The starting design was an antibody Fv, a heavy (H:) and a light (L:) variable domain, set against a bacterial FlgD/Vpr Ig-like domain-containing protein.

Target sequence: MKLSNYPNPFNPATTISFSVTQTSSFVNLDIYNIKGQKVKQLISDQLSAGQRTVIWNGTDDNGKSVSSGIYFYKLKTANFEKTKKMIFLK

Starting design: VH: EVQLVESGGGLVQPGRSLRLSCAASGFSFDDYEMHWARQVPGKGLEWVSGIDLMGISKEYADSVKGRFAMSRDNAKNSLYLEMNSLRTEDTALYYCAKEIDSSGDSDNYSMDVWGQGTTVTVSS VL: DIQMTQSPSSLSASVGDRVTITCRASQSIDRSLSWYQQKPGKAPKLLINSENTLQSGVPPWFSGSGSGTDFTLTISSLQPEDFATYYCQQYFTTRYTFGQGTKVEIK

Every structure and binding outcome here was predicted by computation, not measured. Target residues carry no prefix, and numbering runs sequentially along each chain rather than by an antibody scheme.

The Fv sat against a lysine-rich strand running from F80 to K85. H:E33 and H:E99 formed salt bridges with K82, and H:D31 formed one with K85. CDR-H2 rested on the target's Y32, F72 and T83, CDR-H3 reached across K84 to the N-terminus, and CDR-L3 spanned M1, T21, N79 and the strand's near end.

## Mutant 1: CDR-H1 and CDR-H3

The first mutant was H:E33R/H:S103N/H:S106L. H:E33 had been paired with K82, H:S103 had grazed K84 and K85, and H:S106 had made a backbone hydrogen bond with K84.

The predicted effect was strongly negative. H:N103 settled against K84 and K85, but H:R33 and H:L106 found no lasting partner, the pose shifted, and H:E99 also lost its salt bridge to K82. Reversing a charge beside that lysine was the likeliest cause, though no swap was tested alone.

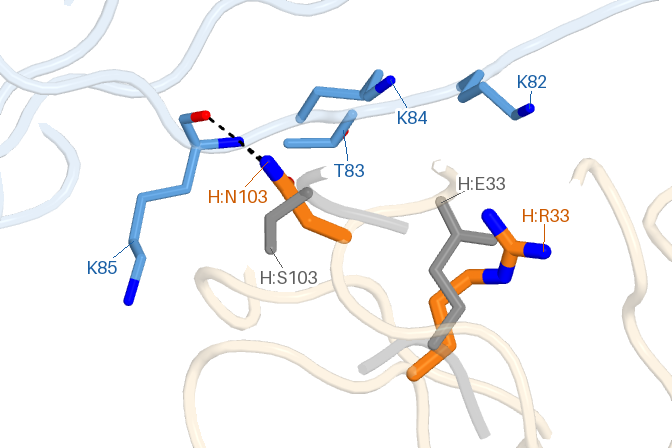
H:S103N and H:E33R near K82 to K85, with old side chains in gray, new ones in orange and target residues in blue. In every panel, a dashed line is a polar contact in that particular model; the text follows the consensus of the predictions, so the two can differ.

## Mutant 2: both CDR3 loops

In H:G104R/L:T94I/L:Y96R, the old residues had all made hydrogen bonds: H:G104 with K84, L:T94 with the backbone of N79 and E81, and L:Y96 with K82.

This had a negative predicted effect. H:R104 lost contact, L:I94 merely leaned on E81, and L:R96 put a positive charge beside K82. Lost hydrogen bonds and repulsion may both have contributed.

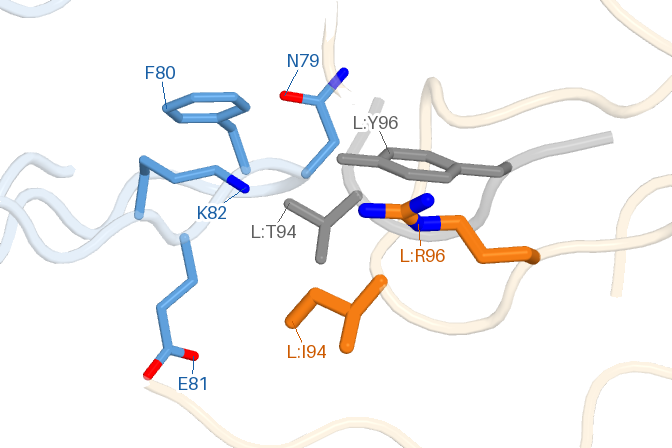
L:T94I and L:Y96R beside N79, F80, E81 and K82.

## Mutant 3: light position 92

L:F92E replaced an aromatic ring that had lain against M1 and T21.

The predicted effect was positive, and this became the working design. L:E92 made a salt bridge and a backbone hydrogen bond with K2, while H:Y109 gained a hydrogen bond to K84. The lone swap suggested that pairing with K2 was worth more here than nonpolar contact.

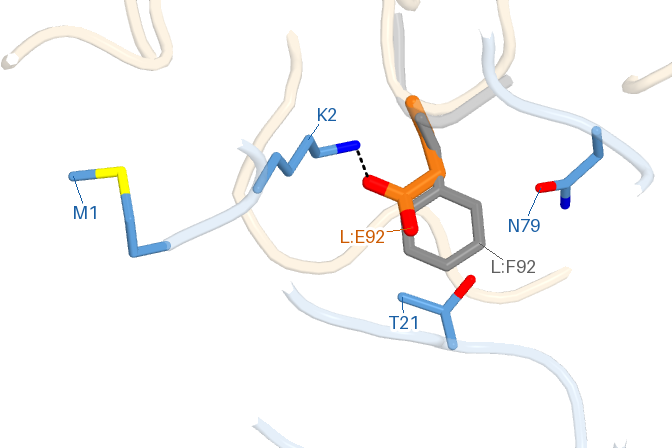
L:F92E with M1, K2, T21 and N79.

## Mutant 4: around the target's N-terminus

Next came H:S106E/H:D107F/L:S32N. H:S106 had bonded to K84, H:D107 had rested on M1 and K2 while hydrogen bonding to the backbone of K2 and L3, and L:S32 had bonded to K2.

Against the working design, the predicted effect was sharply negative. H:F107 still covered the N-terminus, but a phenyl ring cannot replace a carboxylate's hydrogen bonds. H:E106 and L:N32 only brushed M1. The combined loss of polar contacts probably explained the drop.

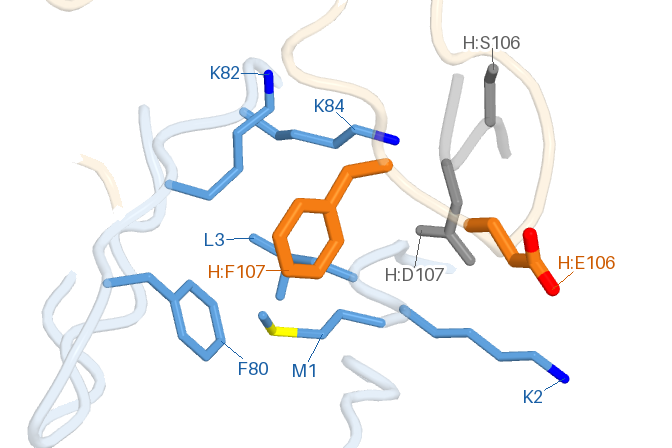
H:D107F and H:S106E with M1, K2, L3, F80, K82 and K84.

## Mutant 5: CDR-H2 and both CDR3 loops

H:L53R/H:S106N/H:D107E/L:Y91I altered a leucine lying on T83, the serine bonded to K84, the aspartate holding the N-terminus and a tyrosine that skimmed K2.

A large negative effect was predicted, which the contacts did little to explain. H:N106 and H:E107 kept the old interactions, L:I91 made a backbone hydrogen bond with K2, and H:R53 lay on F72 and bonded to the T83 backbone. H:D52 did stop resting on T83, and an added arginine may have suited this lysine-rich face poorly.

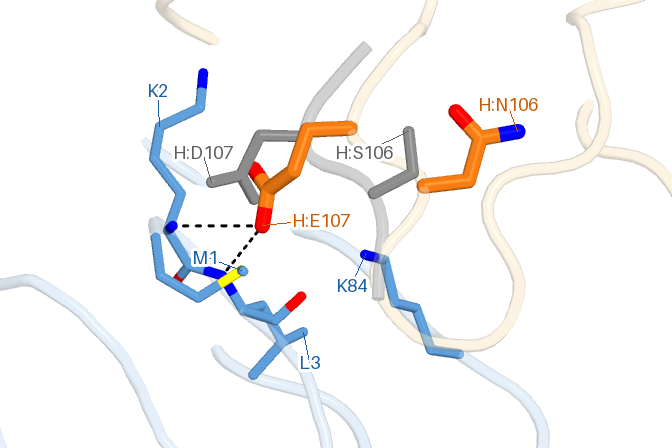
H:D107E and H:S106N near M1, K2, L3 and K84.

## Mutant 6: heavy position 109

The single swap H:Y109V removed a tyrosine that had lain across F80, K82 and K84 and hydrogen bonded to K84.

Its predicted effect was strongly negative. Valine scarcely reached K82, and H:D52 and H:M54 stopped resting on T83. The tyrosine apparently supplied what valine could not: a broad ring for the phenylalanine and the lysines' carbon chains, plus a polar tip.

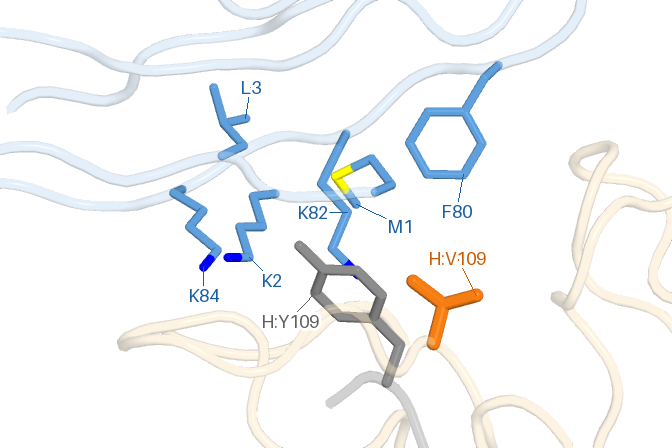
H:Y109V with F80, K82, K84 and the target's N-terminal residues.

## Mutant 7: CDR-H2 and CDR-H3

H:S57D/H:D105S/H:Y109P changed a serine bonded to K74 and E81, an aspartate that grazed M1 and S4, and the same tyrosine.

The predicted effect was heavily negative. H:D57 gained salt bridges to K74 and K76 but sat near the like-charged E81, and H:S105 lost contact. H:P109 hardly met K82. Given mutant 6, losing the ring may have been enough, so the merit of H:D57 remained unknown.

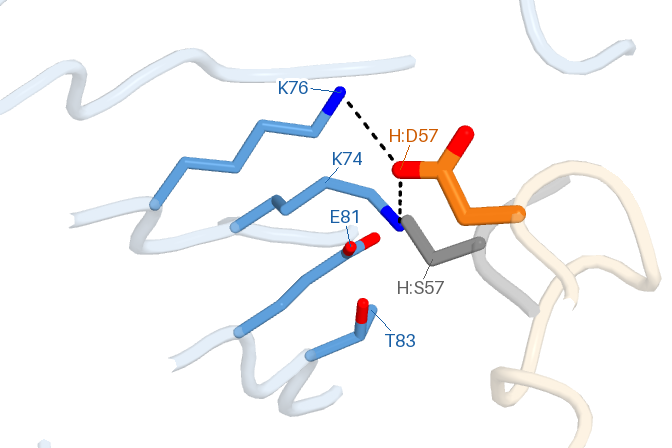
H:S57D among K74, K76, E81 and T83.

## Mutant 8: CDR-H1 and both CDR3 loops

In H:E33R/H:S102L/H:S106A/L:Y91S, H:E33 had been paired with K82 and H:S106 bonded to K84. H:S102 had lightly touched K84 and K85, and L:Y91 had skimmed K2.

The combination had a strongly negative predicted effect. H:R33 bonded to the T83 backbone but pressed its charge against K82. H:L102 picked up a backbone hydrogen bond with K84, while H:A106 lost one. L:S91 made no contact, and L:E92 gave up its salt bridge to K2. As in mutant 1, charge reversal was a plausible cause, though both mutants also changed H:S106.

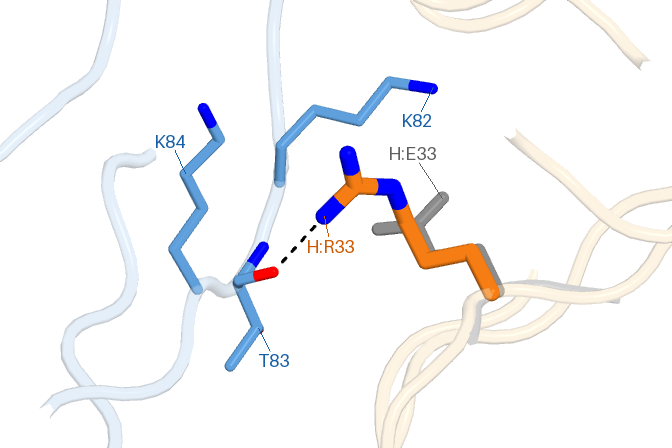
H:E33R beside K82, T83 and K84.

## Mutant 9: heavy position 28

H:S28T added a methyl group to a CDR-H1 serine that had no lasting contact with the target.

The predicted effect was neutral, and the swap was not kept. Threonine made no contact either, as might be expected for a conservative change outside the interface.

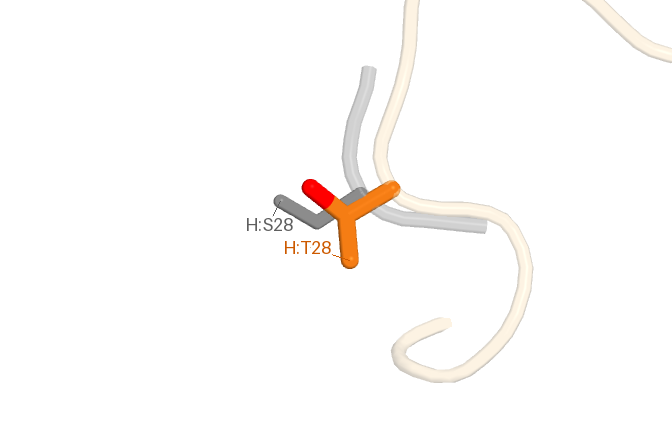
H:S28T, with no target residue close enough to be drawn.

## Mutant 10: CDR-H2 and the light chain

This mutant was H:I56T/L:S32Y/L:Y91I/L:T94S. H:I56 had brushed G36, L:S32 had bonded to K2, L:Y91 had skimmed K2, and L:T94 had bonded to the backbone of N79 and E81.

Together the swaps had a positive predicted effect, and all entered the working design. H:T56 hydrogen bonded to K74, and L:Y32 lay on M1 and K2 while bonding to the K2 backbone. L:S94 preserved the threonine's bonds, and L:I91 made no contact. Elsewhere H:D52 paired with K74, and CDR-H3 gained backbone bonds to Y73 and K85. Better engagement of K74 and K2 may have helped, but no single swap could be credited.

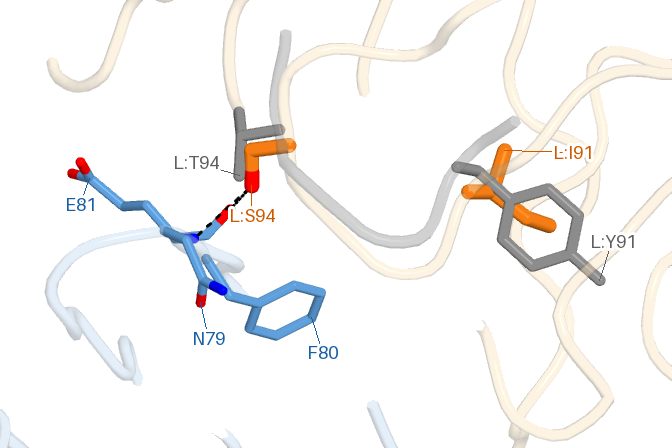
L:T94S and L:Y91I, with N79, F80 and E81.

## Mutant 11: peripheral positions in both chains

H:D30S/H:D101G/L:R31N/L:N52G changed residues that had no persistent contact with the target.

The predicted effect was negative. The replacements made no contact either. L:E92 gained a hydrogen bond to T21, and H:G104 lost its bond to Y73. A glycine at H:101 may have loosened CDR-H3, but the contacts did not settle the cause.

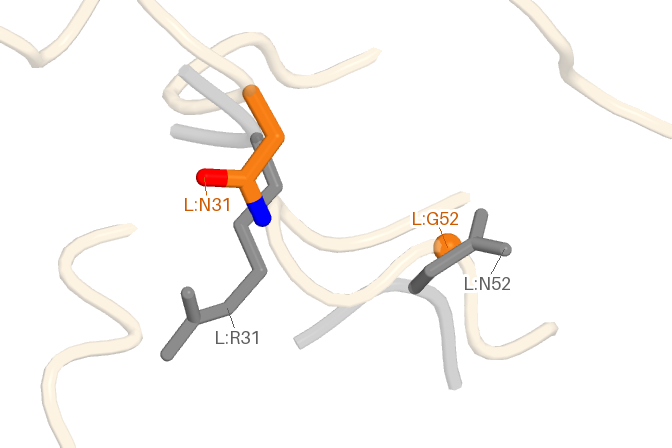
L:R31N and L:N52G, with no target residue near enough to show.

## Mutant 12: CDR-H1, CDR-H3 and CDR-L2

H:S28T/H:D101T/L:N52G likewise changed residues that had stood clear of the target.

Here the predicted effect was positive, and the working design took up all three swaps. None of the new residues touched the target, but H:D107 gained a hydrogen bond to the backbone of L3, and L:Y96 settled against K82. The benefit was presumably indirect, perhaps through loop shape. H:S28T had been neutral alone and L:N52G had appeared in mutant 11, which made H:D101T a candidate without isolating it.

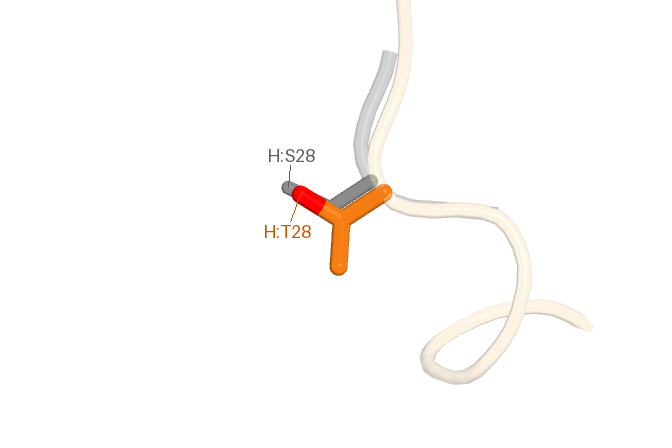
H:S28T, shown without target residues because none lay close enough.

## Mutant 13: light position 94

L:S94Y put a large ring in place of the serine bonded to the backbone of N79 and E81.

A strongly negative effect was predicted. Tyrosine kept the N79 bond, added one to the A78 backbone and lay on N79 and F80, but the E81 bond disappeared. H:M54 also left F72, and L:Y96 stopped resting on K82. A short hydroxyl side chain seemed to fit this spot in a way that extra surface could not replace.

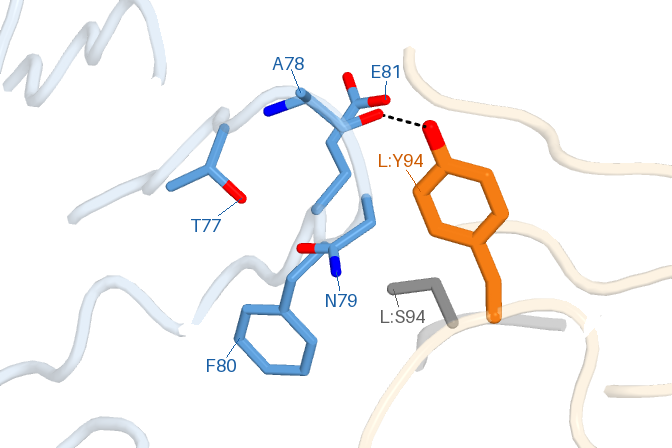
L:S94Y alongside T77 to E81.

## Mutant 14: heavy CDRs and CDR-L1

In H:E59Y/H:S103N/H:D107N/L:Y32Q, H:E59 had sat near the like-charged E81, and H:S103 had grazed N8, K84 and K85. H:D107 and L:Y32 had both rested on K2 and bonded to its backbone.

The predicted effect proved strongly negative. H:Y59 removed the charge conflict and bonded to the E81 backbone, while H:N103 stayed marginal. H:N107 kept the bond to L3 but lost the one to K2, and L:Q32 hardly reached the N-terminus. A looser hold on K2 probably outweighed any local gain, despite a new salt bridge to it from L:D30.

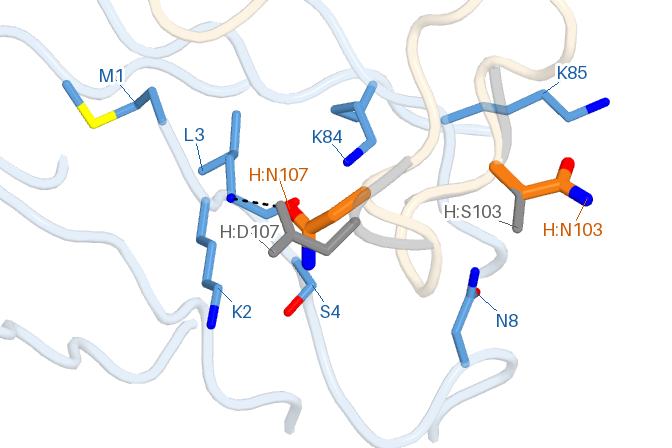
H:D107N and H:S103N with M1 to S4, N8, K84 and K85.

## Mutant 15: light position 94 again

L:S94R gave a long, charged side chain to the position where serine had bonded to the backbone of N79 and E81.

The predicted effect was negative by a wide margin. Like tyrosine, arginine kept N79 and reached the A78 backbone but lost the E81 bond. Across the interface, H:G104 lost its bonds to Y73 and K85. Similar results from such different side chains pointed to bulk and the missing hydrogen bond more than charge.

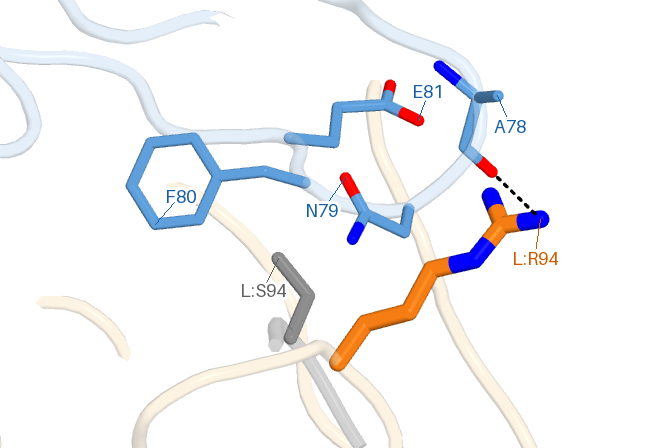
L:S94R next to A78, N79, F80 and E81.

## The final design

The best design overall was mutant 12, carrying H:S28T/H:I56T/H:D101T/L:S32Y/L:N52G/L:Y91I/L:F92E/L:T94S. The predicted effect relative to the start was strongly positive, and its interface was modelled with confidence.

Final design: VH: EVQLVESGGGLVQPGRSLRLSCAASGFTFDDYEMHWARQVPGKGLEWVSGIDLMGTSKEYADSVKGRFAMSRDNAKNSLYLEMNSLRTEDTALYYCAKEITSSGDSDNYSMDVWGQGTTVTVSS VL: DIQMTQSPSSLSASVGDRVTITCRASQSIDRYLSWYQQKPGKAPKLLINSEGTLQSGVPPWFSGSGSGTDFTLTISSLQPEDFATYYCQQIETSRYTFGQGTKVEIK

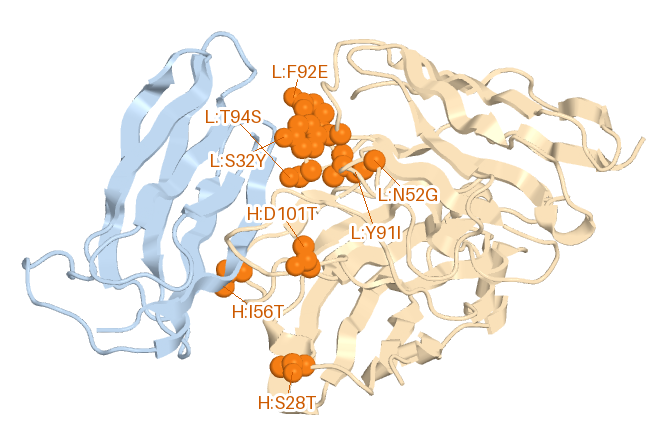
The whole final complex, with the target in pale blue, the binder in pale orange and side chains that differ from the start as orange spheres.

## What the target wants

The predictions favored acidic partners for the target's lysines: H:E33 and H:E99 at K82, H:D31 at K85 and L:E92 at K2. They also favored tyrosines lying along lysines, above all H:Y109 across F80, K82 and K84, with L:Y96 at K82 and L:Y32 at K2. Nonpolar H:L53 and H:M54 covered the patch around F72.

Short polar side chains suited the other sites: serine or threonine at L:94 for the E81 backbone, aspartate at H:107 for the N-terminal backbone, and H:T56 and H:S57 for K74. H:G104 and H:S106 supplied backbone bonds, and every mutant that changed them was predicted to fare worse, though always with other swaps present.

Single swaps gave the firmest evidence, favoring glutamate over phenylalanine at L:92 and arguing against shrinking H:Y109 or putting a bulky residue at L:94. Combined swaps also argued against arginine near K82 and against weakening the hydrogen bonds to the N-terminus.